The binder sits on a mixed patch of dihydroneopterin aldolase from Hydrogenophilaceae, an enzyme of folate biosynthesis. The patch combines the end of a short helix, a piece of strand and two loops, so it offers greasy side chains, exposed backbone and a few charges close together. The sequence shown may be one domain of the protein.

Target sequence: MYEVFIDEMEVVVPVGLCPHERLAPQRLLVSVRARGALPIRPHDLSACIDYSLAVDRVSAWQSAPHVDLLETLATELVDHLFRHDPKIDWVEVTLAKPDFYPNARAVGVRIAHSRDSYAARTAL

The binder is a 67-residue minibinder that covers this patch with two helices.

Starting design: HNFKKRALRLPDKRYKVKRRIRRAIDQGADKDPELRKQLDAALAEFAEVQKQMEEVAEEYEAAEAAQ

A model of the two together, with the target as the first chain:
């Protein structure tokens, strides 16, 4: 089992419920951790988890319509990763607003799913 | 018109002030009176920028409701 990751990727995203958040996009720090089986054949690129799926999807948020909740974006990203890379068995997504409060480094949401827990959630 | 330009620039101003707050804390404002003074000034500026962001949003909503 190994992990691929993105640490605090900075994007500017129209997100949040506050009236001032609806008028202007804000900085968001996105972290992703994705786990799967380490490839038996290390030269086989198709056996490796593709972190570019997350980078590309997160980047697209910058030109997307406003979203009220970080939970919505986080859930959508988890769904995107599980649907497009069957090698992923576990995902953690962190979405943080680093500028929202003066005396906190950031506030935000963190969600995690195994493929089994994700499958159970979407079956309901 | 003027609301939109202000609304778009205020988050960047908040970010710059937040960096000043973070820097003062990391450099030891709890142990250096000059850094503490800088921290207090930056905290006051953060509160003012946040107040301006909230005011612009209220003004915009009021103008939309009157249209």
């Amino acid at each position: 089992m190994y992990e691929v990751f993105i640490d605090e990727m900075e994007v500017v995203v129209p997100v949040g419920l506050c009236p001032h958040e609806r008028l202007a996009p804000q900085r968001l720090l996105v972290s992703v951790r994705a786990r799967g089986a380490l490839p038996i054949r290390p030269h086989d690129l198709s056996a490796c988890i593709d972190y570019s799926l997350a980078v590309d999807r997160v980047s697209a948020w910058q030109s997307a319509p406003h979203v009220d909740l970080l939970e919505t974006l986080a859930t959508e990203l988890v769904d995107h990763l599980f649907r497009h890379d069957p090698k992923i068995d576990w995902v953690e997504v962190t979405l943080a607003k680093p500028d929202f409060y003066p005396n906190a480094r950031a506030v935000g949401v963190r969600i995690a799913h195994s493929r089994d827990s994700y499958a159970a959630r979407t079956a309901l | 018109h003027n609301f939109k330009k202000r609304a778009l620039r205020l988050p960047d101003k908040r970010y710059k002030v937040k960096r000043r707050i973070r820097r003062a804390i990391d450099q030891g404002a709890d142990k250096d009176p000059e850094l503490r003074k800088q921290l207090d000034a930056a905290l006051a500026e953060f509160a003012e920028v946040q107040k301006q962001m909230e005011e612009v949003a209220e003004e915009y909503e009021a103008a939309e409701a009157a249209q």

On the target, the covered surface runs from P19 to R27 and from P98 to R105. In the starting design, helix 1 of the binder laid A7, L8 and P11 against the target's L23 and A24. Further along, R14 and Y15 met D99, K18 reached the backbone of the 98–104 loop, I21 sat on P102, and D26 paired with R105. Helix 2 added L43 and F46 over P102, Q50, M53 and A57 around H20, and Y60 on L23.

Structures and outcomes here are all computed: the effects on binding are reasonable guesses from a structure prediction model, and nothing was measured.

### Trial 1: F to D at position 46

The edit was F to D at position 46, in helix 2. The binder's F46 packed against the target's Y101 and P102.

With D46, the overall complex was predicted to be far more loosely bound, and the starting design remained the best design so far. The model settled on no reliable placement, so there were no new contacts to read. A likely reason is that a small, charged side chain is a poor substitute for an aromatic ring against a tyrosine and a proline.

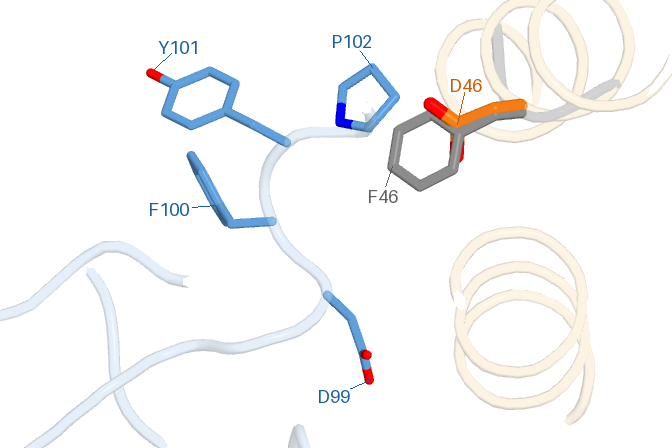
F to D at position 46, with the old side chain in gray, the new one in orange and the target's D99, F100, Y101 and P102 in blue; the variant is laid onto the earlier design's pose. Only one of the repeated predictions is pictured each time, with dashes for its possible hydrogen bonds; a bond that most other predictions lack is treated as absent in the text.

### Trial 2: positions 4, 50 and 53

Three edits came together: K to M at position 4, Q to H at position 50 and M to L at position 53. K4, near the start of helix 1, made only slight contact with the target's L23. In helix 2, Q50 hydrogen-bonded to H20 and M53 packed on that same histidine.

The sequence containing M4, H50 and L53 was predicted to bind the target much more loosely, so it was not carried forward. The predicted pose was too uncertain to show what the new side chains did. Two of the edits altered the surroundings of H20, which may have mattered, but the trial cannot say which edit was responsible.

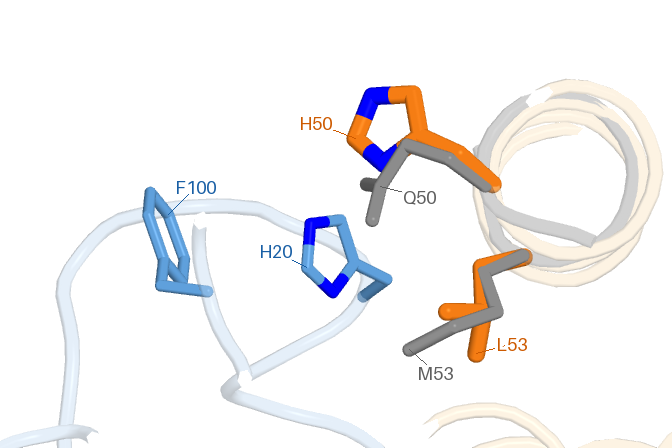
Q to H at position 50 and M to L at position 53, with the target's H20 and F100.

### Trial 3: positions 8, 11 and 43

The edits were L to F at position 8, P to Y at position 11 and L to M at position 43. L8 and P11, both in helix 1, packed on the target's A24. L43, in helix 2, packed on P102.

Model output for F8, Y11 and M43: improved predicted binding to the target. This became the best design so far. F8 now covered P25 as well as A24. Y11 packed on A24, P25 and Q26 and hydrogen-bonded to the backbone of H20, while M43 reached N103 in addition to P102. Elsewhere, the binder's V56 gained contact with L23 and Q50 lost its hydrogen bond to H20. The broader contact probably helped, and Y11 changed most, combining a ring with a polar group, but the three contributions were not separated.

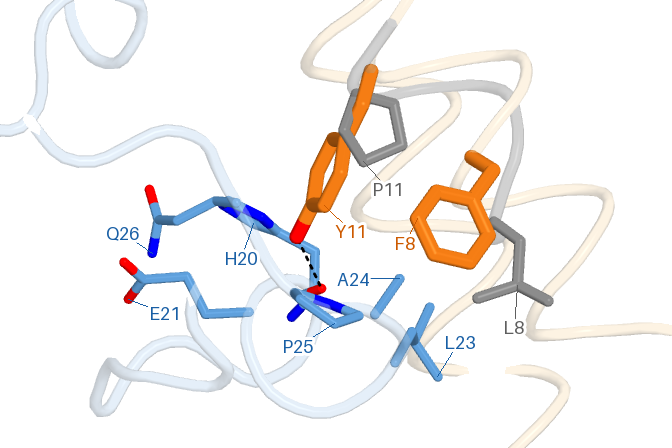
P to Y at position 11 and L to F at position 8, with the target's H20, E21, L23, A24, P25 and Q26.

### Trial 4: positions 11, 21 and 61

The edits were Y to V at position 11, I to S at position 21 and E to M at position 61. Y11 held the contacts just described. I21, in helix 1, packed on the target's P102, and E61, late in helix 2, only grazed P19.

With V11, S21 and M61, the overall complex was predicted to be about as tightly bound as before, and the best design so far stayed in place. V11 kept only a light touch on A24 and P25, and V56 lost L23. Against that, S21 hydrogen-bonded to the backbone of P102, M61 packed on P19, F46 gained F100, and Q50 regained its bond to H20. Losses and gains may have balanced, so the result does not show that any one of these edits is neutral alone.

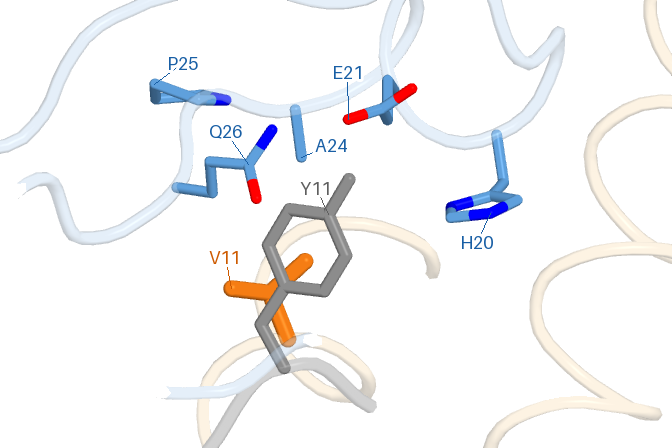
Y to V at position 11, with the target's H20, E21, A24, P25 and Q26.

### Trial 5: R to A at position 22

The edit was R to A at position 22, in helix 1. The binder's R22 packed on the target's R105, placing two positive charges near each other.

The sequence containing A22 was predicted to bind the target with essentially unchanged tightness, and it was not carried forward. A22 made no lasting contact. Y11 gained contacts with H20 and the backbone of E21, while F8 lost A24, M43 lost N103 and V56 lost L23. Perhaps the packing given up with R22 was offset by relief from the repulsion between like charges.

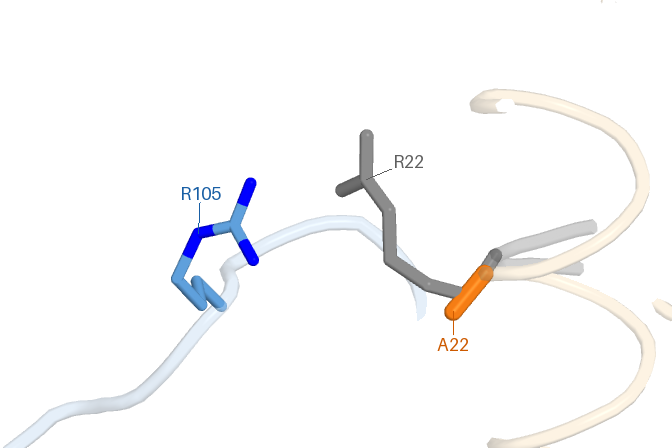
R to A at position 22, with the target's R105.

### Trial 6: R to H at position 14

The edit was R to H at position 14, in the middle of helix 1. The binder's R14 packed on the target's D99 and hydrogen-bonded to its backbone.

Model output for H14: strongly impaired predicted binding to the target. The best design so far kept its arginine. No trustworthy pose came out, so the fate of the D99 contact is unknown. Histidine is shorter than arginine and usually carries little positive charge at neutral pH, which probably suits a site beside an aspartate less well.

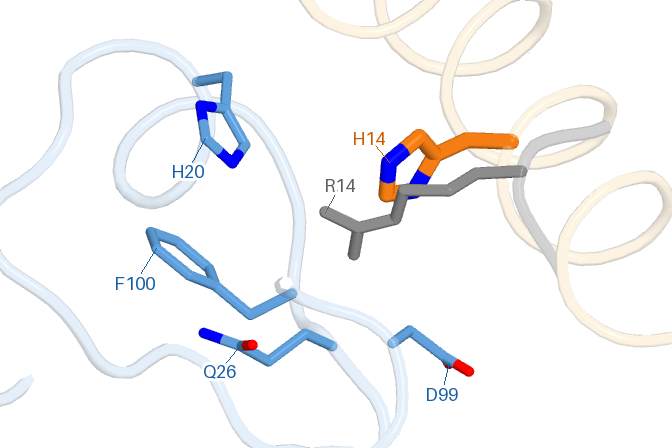
R to H at position 14, with the target's H20, Q26, D99 and F100.

### Trial 7: positions 7, 21 and 57

The edits were A to D at position 7, I to R at position 21 and A to P at position 57. A7 packed on the target's L23, I21 on P102, and A57, in helix 2, on P19 and H20.

With D7, R21 and P57, the overall complex was predicted to be much more loosely bound, and the edits were dropped. The model gave no dependable position for the new side chains. Two edits put charge where small or greasy side chains had packed, and proline tends to disrupt a helix. Any of these could have contributed, and the trial does not separate them.

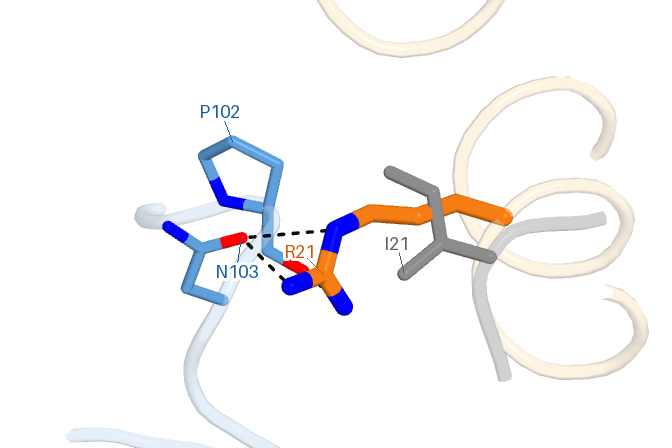
I to R at position 21, with the target's P102 and N103.

### Trial 8: R to W at position 14

The edit was R to W at position 14, where R14 held the target's D99 through packing and a hydrogen bond to its backbone.

The sequence containing W14 was predicted to bind the target far more loosely, and R14 stayed in the best design so far. Again the interface could not be placed with confidence. Tryptophan is large but uncharged, so a plausible reading is that bulk does not replace arginine's positive charge next to D99.

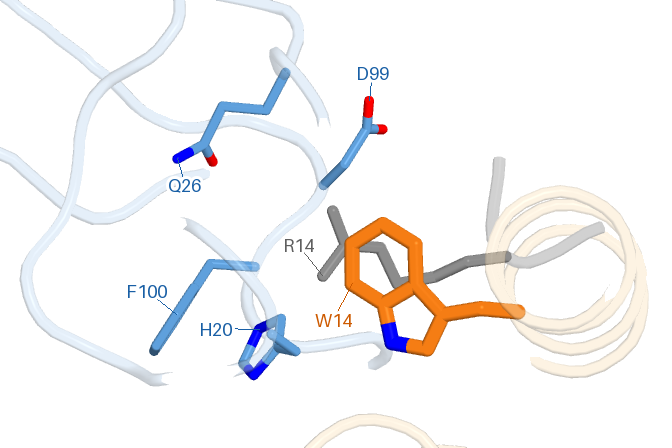
R to W at position 14, with the target's H20, Q26, D99 and F100.

### Trial 9: positions 14, 21 and 60

The edits were R to N at position 14, I to Y at position 21 and Y to W at position 60. R14 contacted the target's D99 as before, I21 packed on P102, and Y60, in helix 2, packed on L23.

Model output for N14, Y21 and W60: heavily impaired predicted binding to the target. None of the three was kept. With no firm pose, the new contacts stayed unknown. N14 is polar but short and uncharged, so losing arginine may have weighed on the result, though the two larger aromatic side chains could also have done harm.

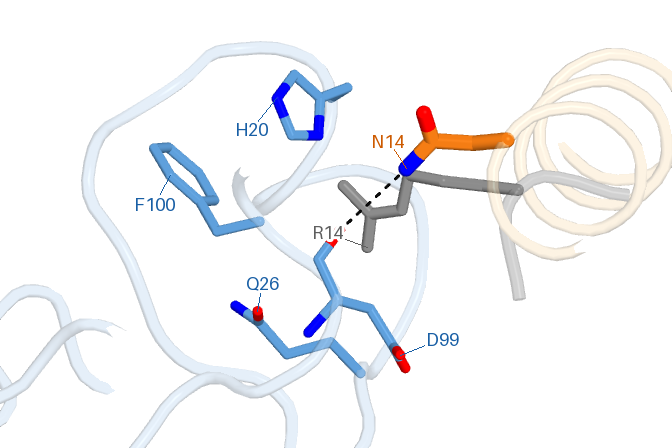
R to N at position 14, with the target's H20, Q26, D99 and F100.

### Trial 10: I to K at position 25

The edit was I to K at position 25, near the end of helix 1. The binder's I25 had no lasting contact with the target.

With K25, the overall complex was predicted to be more tightly bound, and K25 was carried forward in the best design so far. The lysine made only faint contact with the target's P102 and N103. That is little to explain the gain; a charged side chain may simply suit this exposed edge better than a greasy one that was not packing on the target.

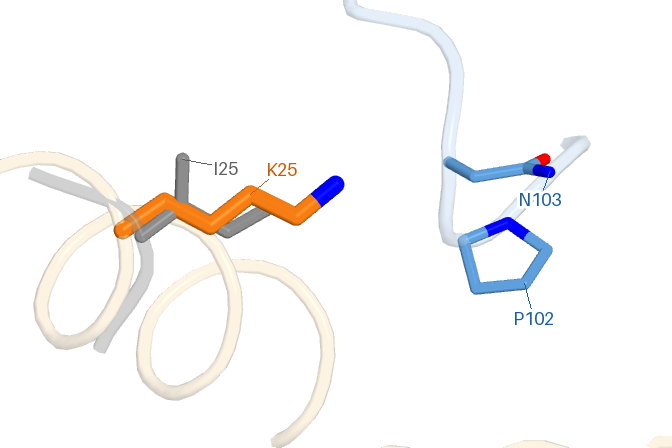
I to K at position 25, with the target's P102 and N103.

### Trial 11: A to F at position 57

The edit was A to F at position 57. The binder's A57 packed on the target's P19 and H20.

The sequence containing F57 was predicted to bind the target more loosely, so A57 was retained. F57 packed on P19 and L23 but no longer on H20, and both A7 and F8 in helix 1 lost their contacts, with L23 and A24 respectively. The larger ring probably crowded a place where the helix sits close to the target.

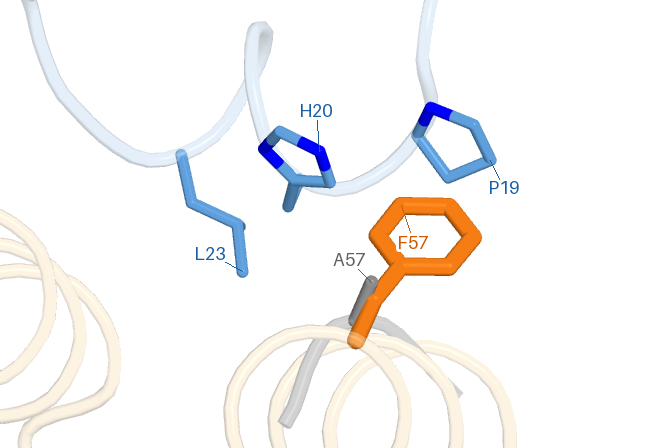
A to F at position 57, with the target's P19, H20 and L23.

### Trial 12: Y to F at position 60

The edit was Y to F at position 60, which removes only the tyrosine's hydroxyl group. The binder's Y60 packed on the target's L23.

Model output for F60: practically unaltered predicted binding to the target. The best design so far was left as it was. F60 packed on L23 just as the tyrosine had, while Y11 lost a hydrogen bond to H20. The ring therefore seems to do most of the work at position 60, with the hydroxyl adding little.

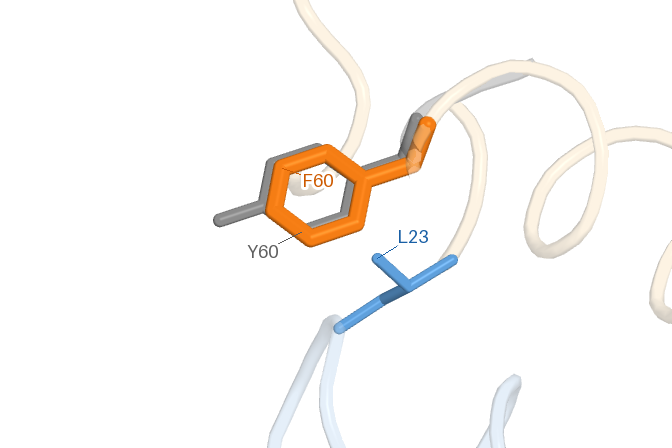
Y to F at position 60, with the target's L23.

### Trial 13: R to F at position 14

The edit was R to F at position 14, again replacing the side chain that packed on the target's D99 and hydrogen-bonded to its backbone.

With F14, the overall complex was predicted to be far more loosely bound, and R14 remained. The model offered no pose worth reading. Phenylalanine can neither form a side-chain hydrogen bond nor balance the charge of D99, which is the likely difficulty.

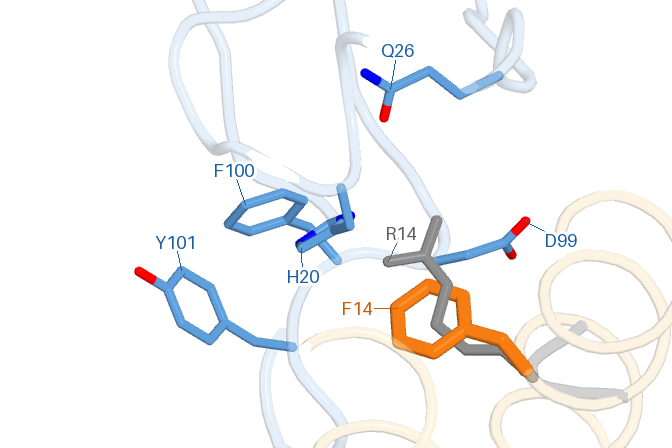
R to F at position 14, with the target's H20, Q26, D99, F100 and Y101; the variant is laid onto the earlier design's pose.

### Trial 14: K to Y at position 18

The edit was K to Y at position 18, in helix 1. The binder's K18 hydrogen-bonded to the backbone of the target's P98, Y101 and A104 and packed on P102.

The sequence containing Y18 was predicted to bind the target much more loosely, and K18 was kept. This time the new contacts could be seen. Y18 bonded to the backbone of P98, A104 and R105 and packed on P98 and D99. R14 formed a salt bridge with D99 and packed on F100, and Y11 bonded to the backbone of E21, but I21 lost P102. The contact list alone does not account for so large a drop; a bulky ring may fit poorly where a slim, charged chain had reached into the loop.

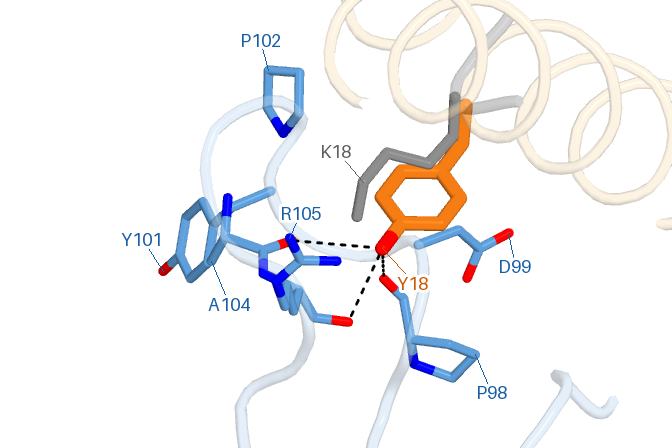
K to Y at position 18, with the target's P98, D99, Y101, P102, A104 and R105.

### Trial 15: positions 11, 46 and 61

The edits were Y to D at position 11, F to L at position 46 and E to F at position 61. Y11 packed on the target's A24, P25 and Q26 and hydrogen-bonded to both the side chain and the backbone of H20. F46 packed on Y101 and P102, and E61 brushed P19.

Model output for D11, L46 and F61: severely impaired predicted binding to the target. The best design so far was unchanged. The new arrangement could not be resolved. D11 put a charge where a ring had packed and L46 removed another ring, so either may have contributed.

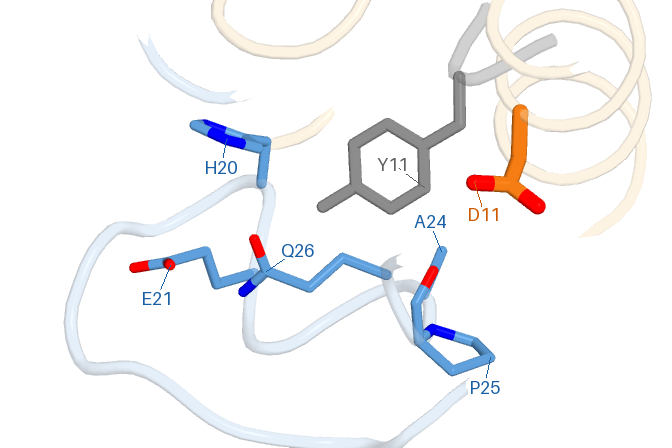
Y to D at position 11, with the target's H20, E21, A24, P25 and Q26.

### Trial 16: positions 4, 46 and 50

The edits were K to M at position 4, F to L at position 46 and Q to G at position 50. K4 lightly touched the target's L23, A24 and P25, F46 packed on Y101 and P102, and Q50 had slight contact with F100.

With M4, L46 and G50, the overall complex was predicted to be much more loosely bound, and all three edits were set aside. No clear interface emerged. Leucine lacks the ring of F46, and glycine tends to loosen a helix, but the blame cannot be divided.

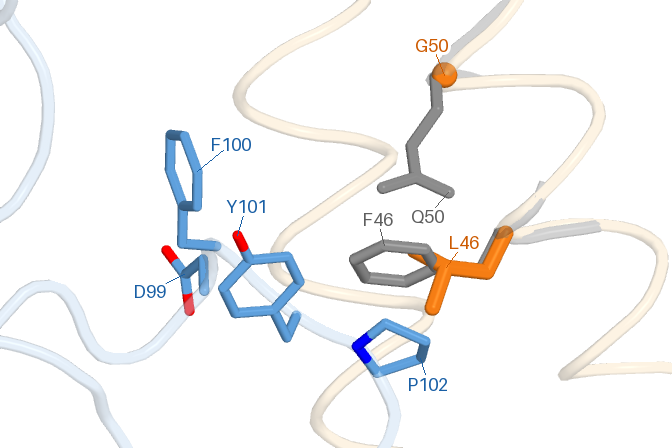
F to L at position 46 and Q to G at position 50, with the target's D99, F100, Y101 and P102; the variant is laid onto the earlier design's pose.

### Trial 17: E to Q at position 54

The edit was E to Q at position 54, in helix 2. The binder's E54 had no lasting contact with the target.

The sequence containing Q54 was predicted to bind the target about as tightly as before, and E54 stayed. Q54 made no lasting contact either. Removing a charge that touches nothing would be expected to matter little.

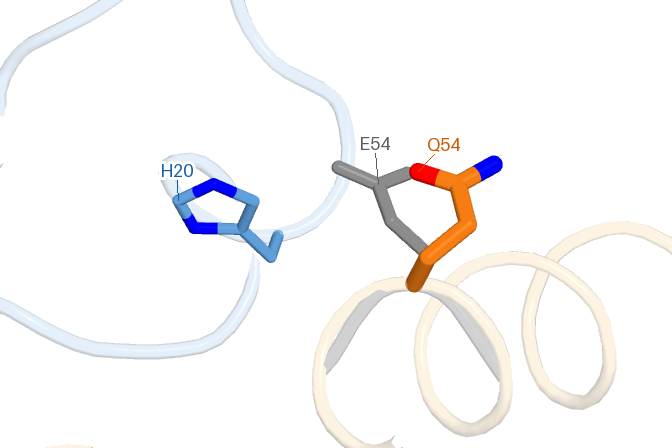
E to Q at position 54, with the target's H20.

### Trial 18: F to L at position 8

The edit was F to L at position 8, restoring the starting residue while Y11, K25 and M43 stayed in place. The binder's F8 packed on the target's A24 and P25.

Model output for L8: improved predicted binding to the target. L8 was carried forward in the new best design so far. It packed on the same two residues, so the contacts do not explain the gain. One possibility is that the smaller side chain sits more comfortably in the same place.

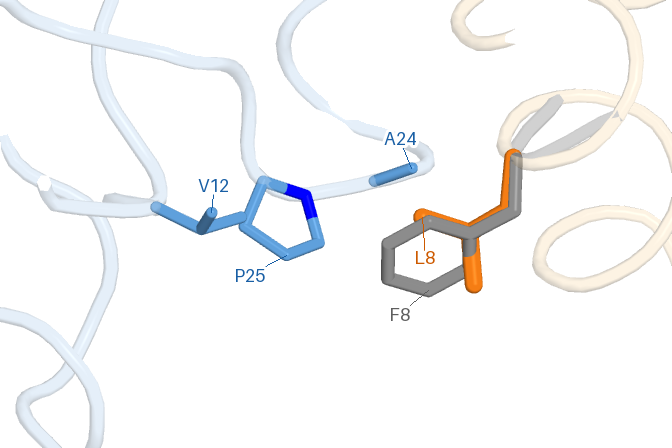
F to L at position 8, with the target's V12, A24 and P25.

### Trial 19: E to Y at position 61

The edit was E to Y at position 61, near the end of helix 2, where the binder's E61 barely reached the target's P19.

With Y61, the overall complex was predicted to be just as tightly bound, and E61 was kept. Y61 did pack on P19, but this extra contact at the edge of the interface appears to have added little.

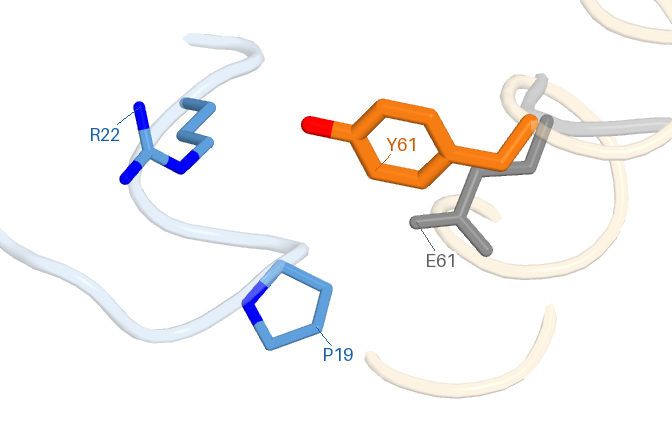
E to Y at position 61, with the target's P19 and R22.

### The final design

The overall best was the design from trial 18. It differs from the start by P to Y at position 11, I to K at position 25 and L to M at position 43, and its predicted binding is far better than the start's. In its final predicted structure, K25 hydrogen-bonds to the target's N103.

Final design: HNFKKRALRLYDKRYKVKRRIRRAKDQGADKDPELRKQLDAAMAEFAEVQKQMEEVAEEYEAAEAAQ

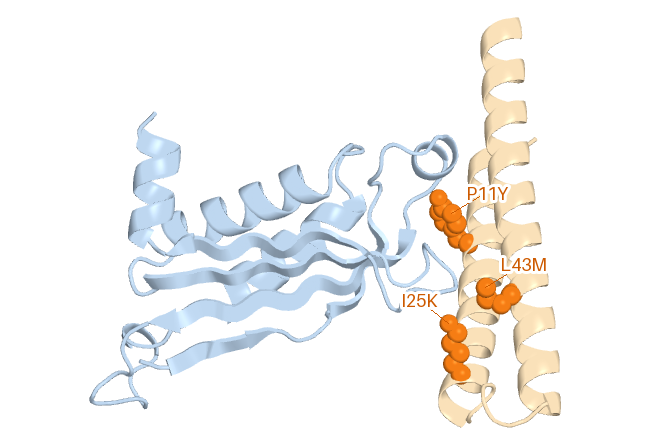
The whole final complex, with the target in pale blue, the binder in pale orange and the side chains that differ from the start as orange spheres.

### What this target wants from a binder

The predictions favor a positively charged, hydrogen-bonding pair in the middle of helix 1. Arginine at position 14 serves D99: histidine, tryptophan and phenylalanine each failed there alone, and asparagine failed in company. Lysine at position 18 serves the backbone of the 98–104 loop, and tyrosine did not replace it even though it formed hydrogen bonds of its own. D26, which pairs with the target's R105, was never edited.

Around these, the target favors well-fitted greasy contacts. Position 46 wants an aromatic ring over Y101 and P102; aspartate alone was much worse, and leucine appeared only in combinations that did badly. Position 60 needs a ring on L23, with or without the hydroxyl. Position 8 favors leucine over phenylalanine, and position 57 favors small alanine over phenylalanine.

Tyrosine at position 11 is a good choice for the stretch from H20 to Q26, though its benefit was never isolated, and valine was tolerated alongside other edits. Methionine at position 43 carries the same doubt. At position 25, on the rim, lysine is favored over isoleucine. Positions 22, 54 and 61 look more forgiving, since single edits there changed little.

The main things to avoid are losing the positive charge at positions 14 and 18, and forcing bulk into position 57. Charge at positions 7, 11 or 21 is also suspect, but it was tried only alongside other edits.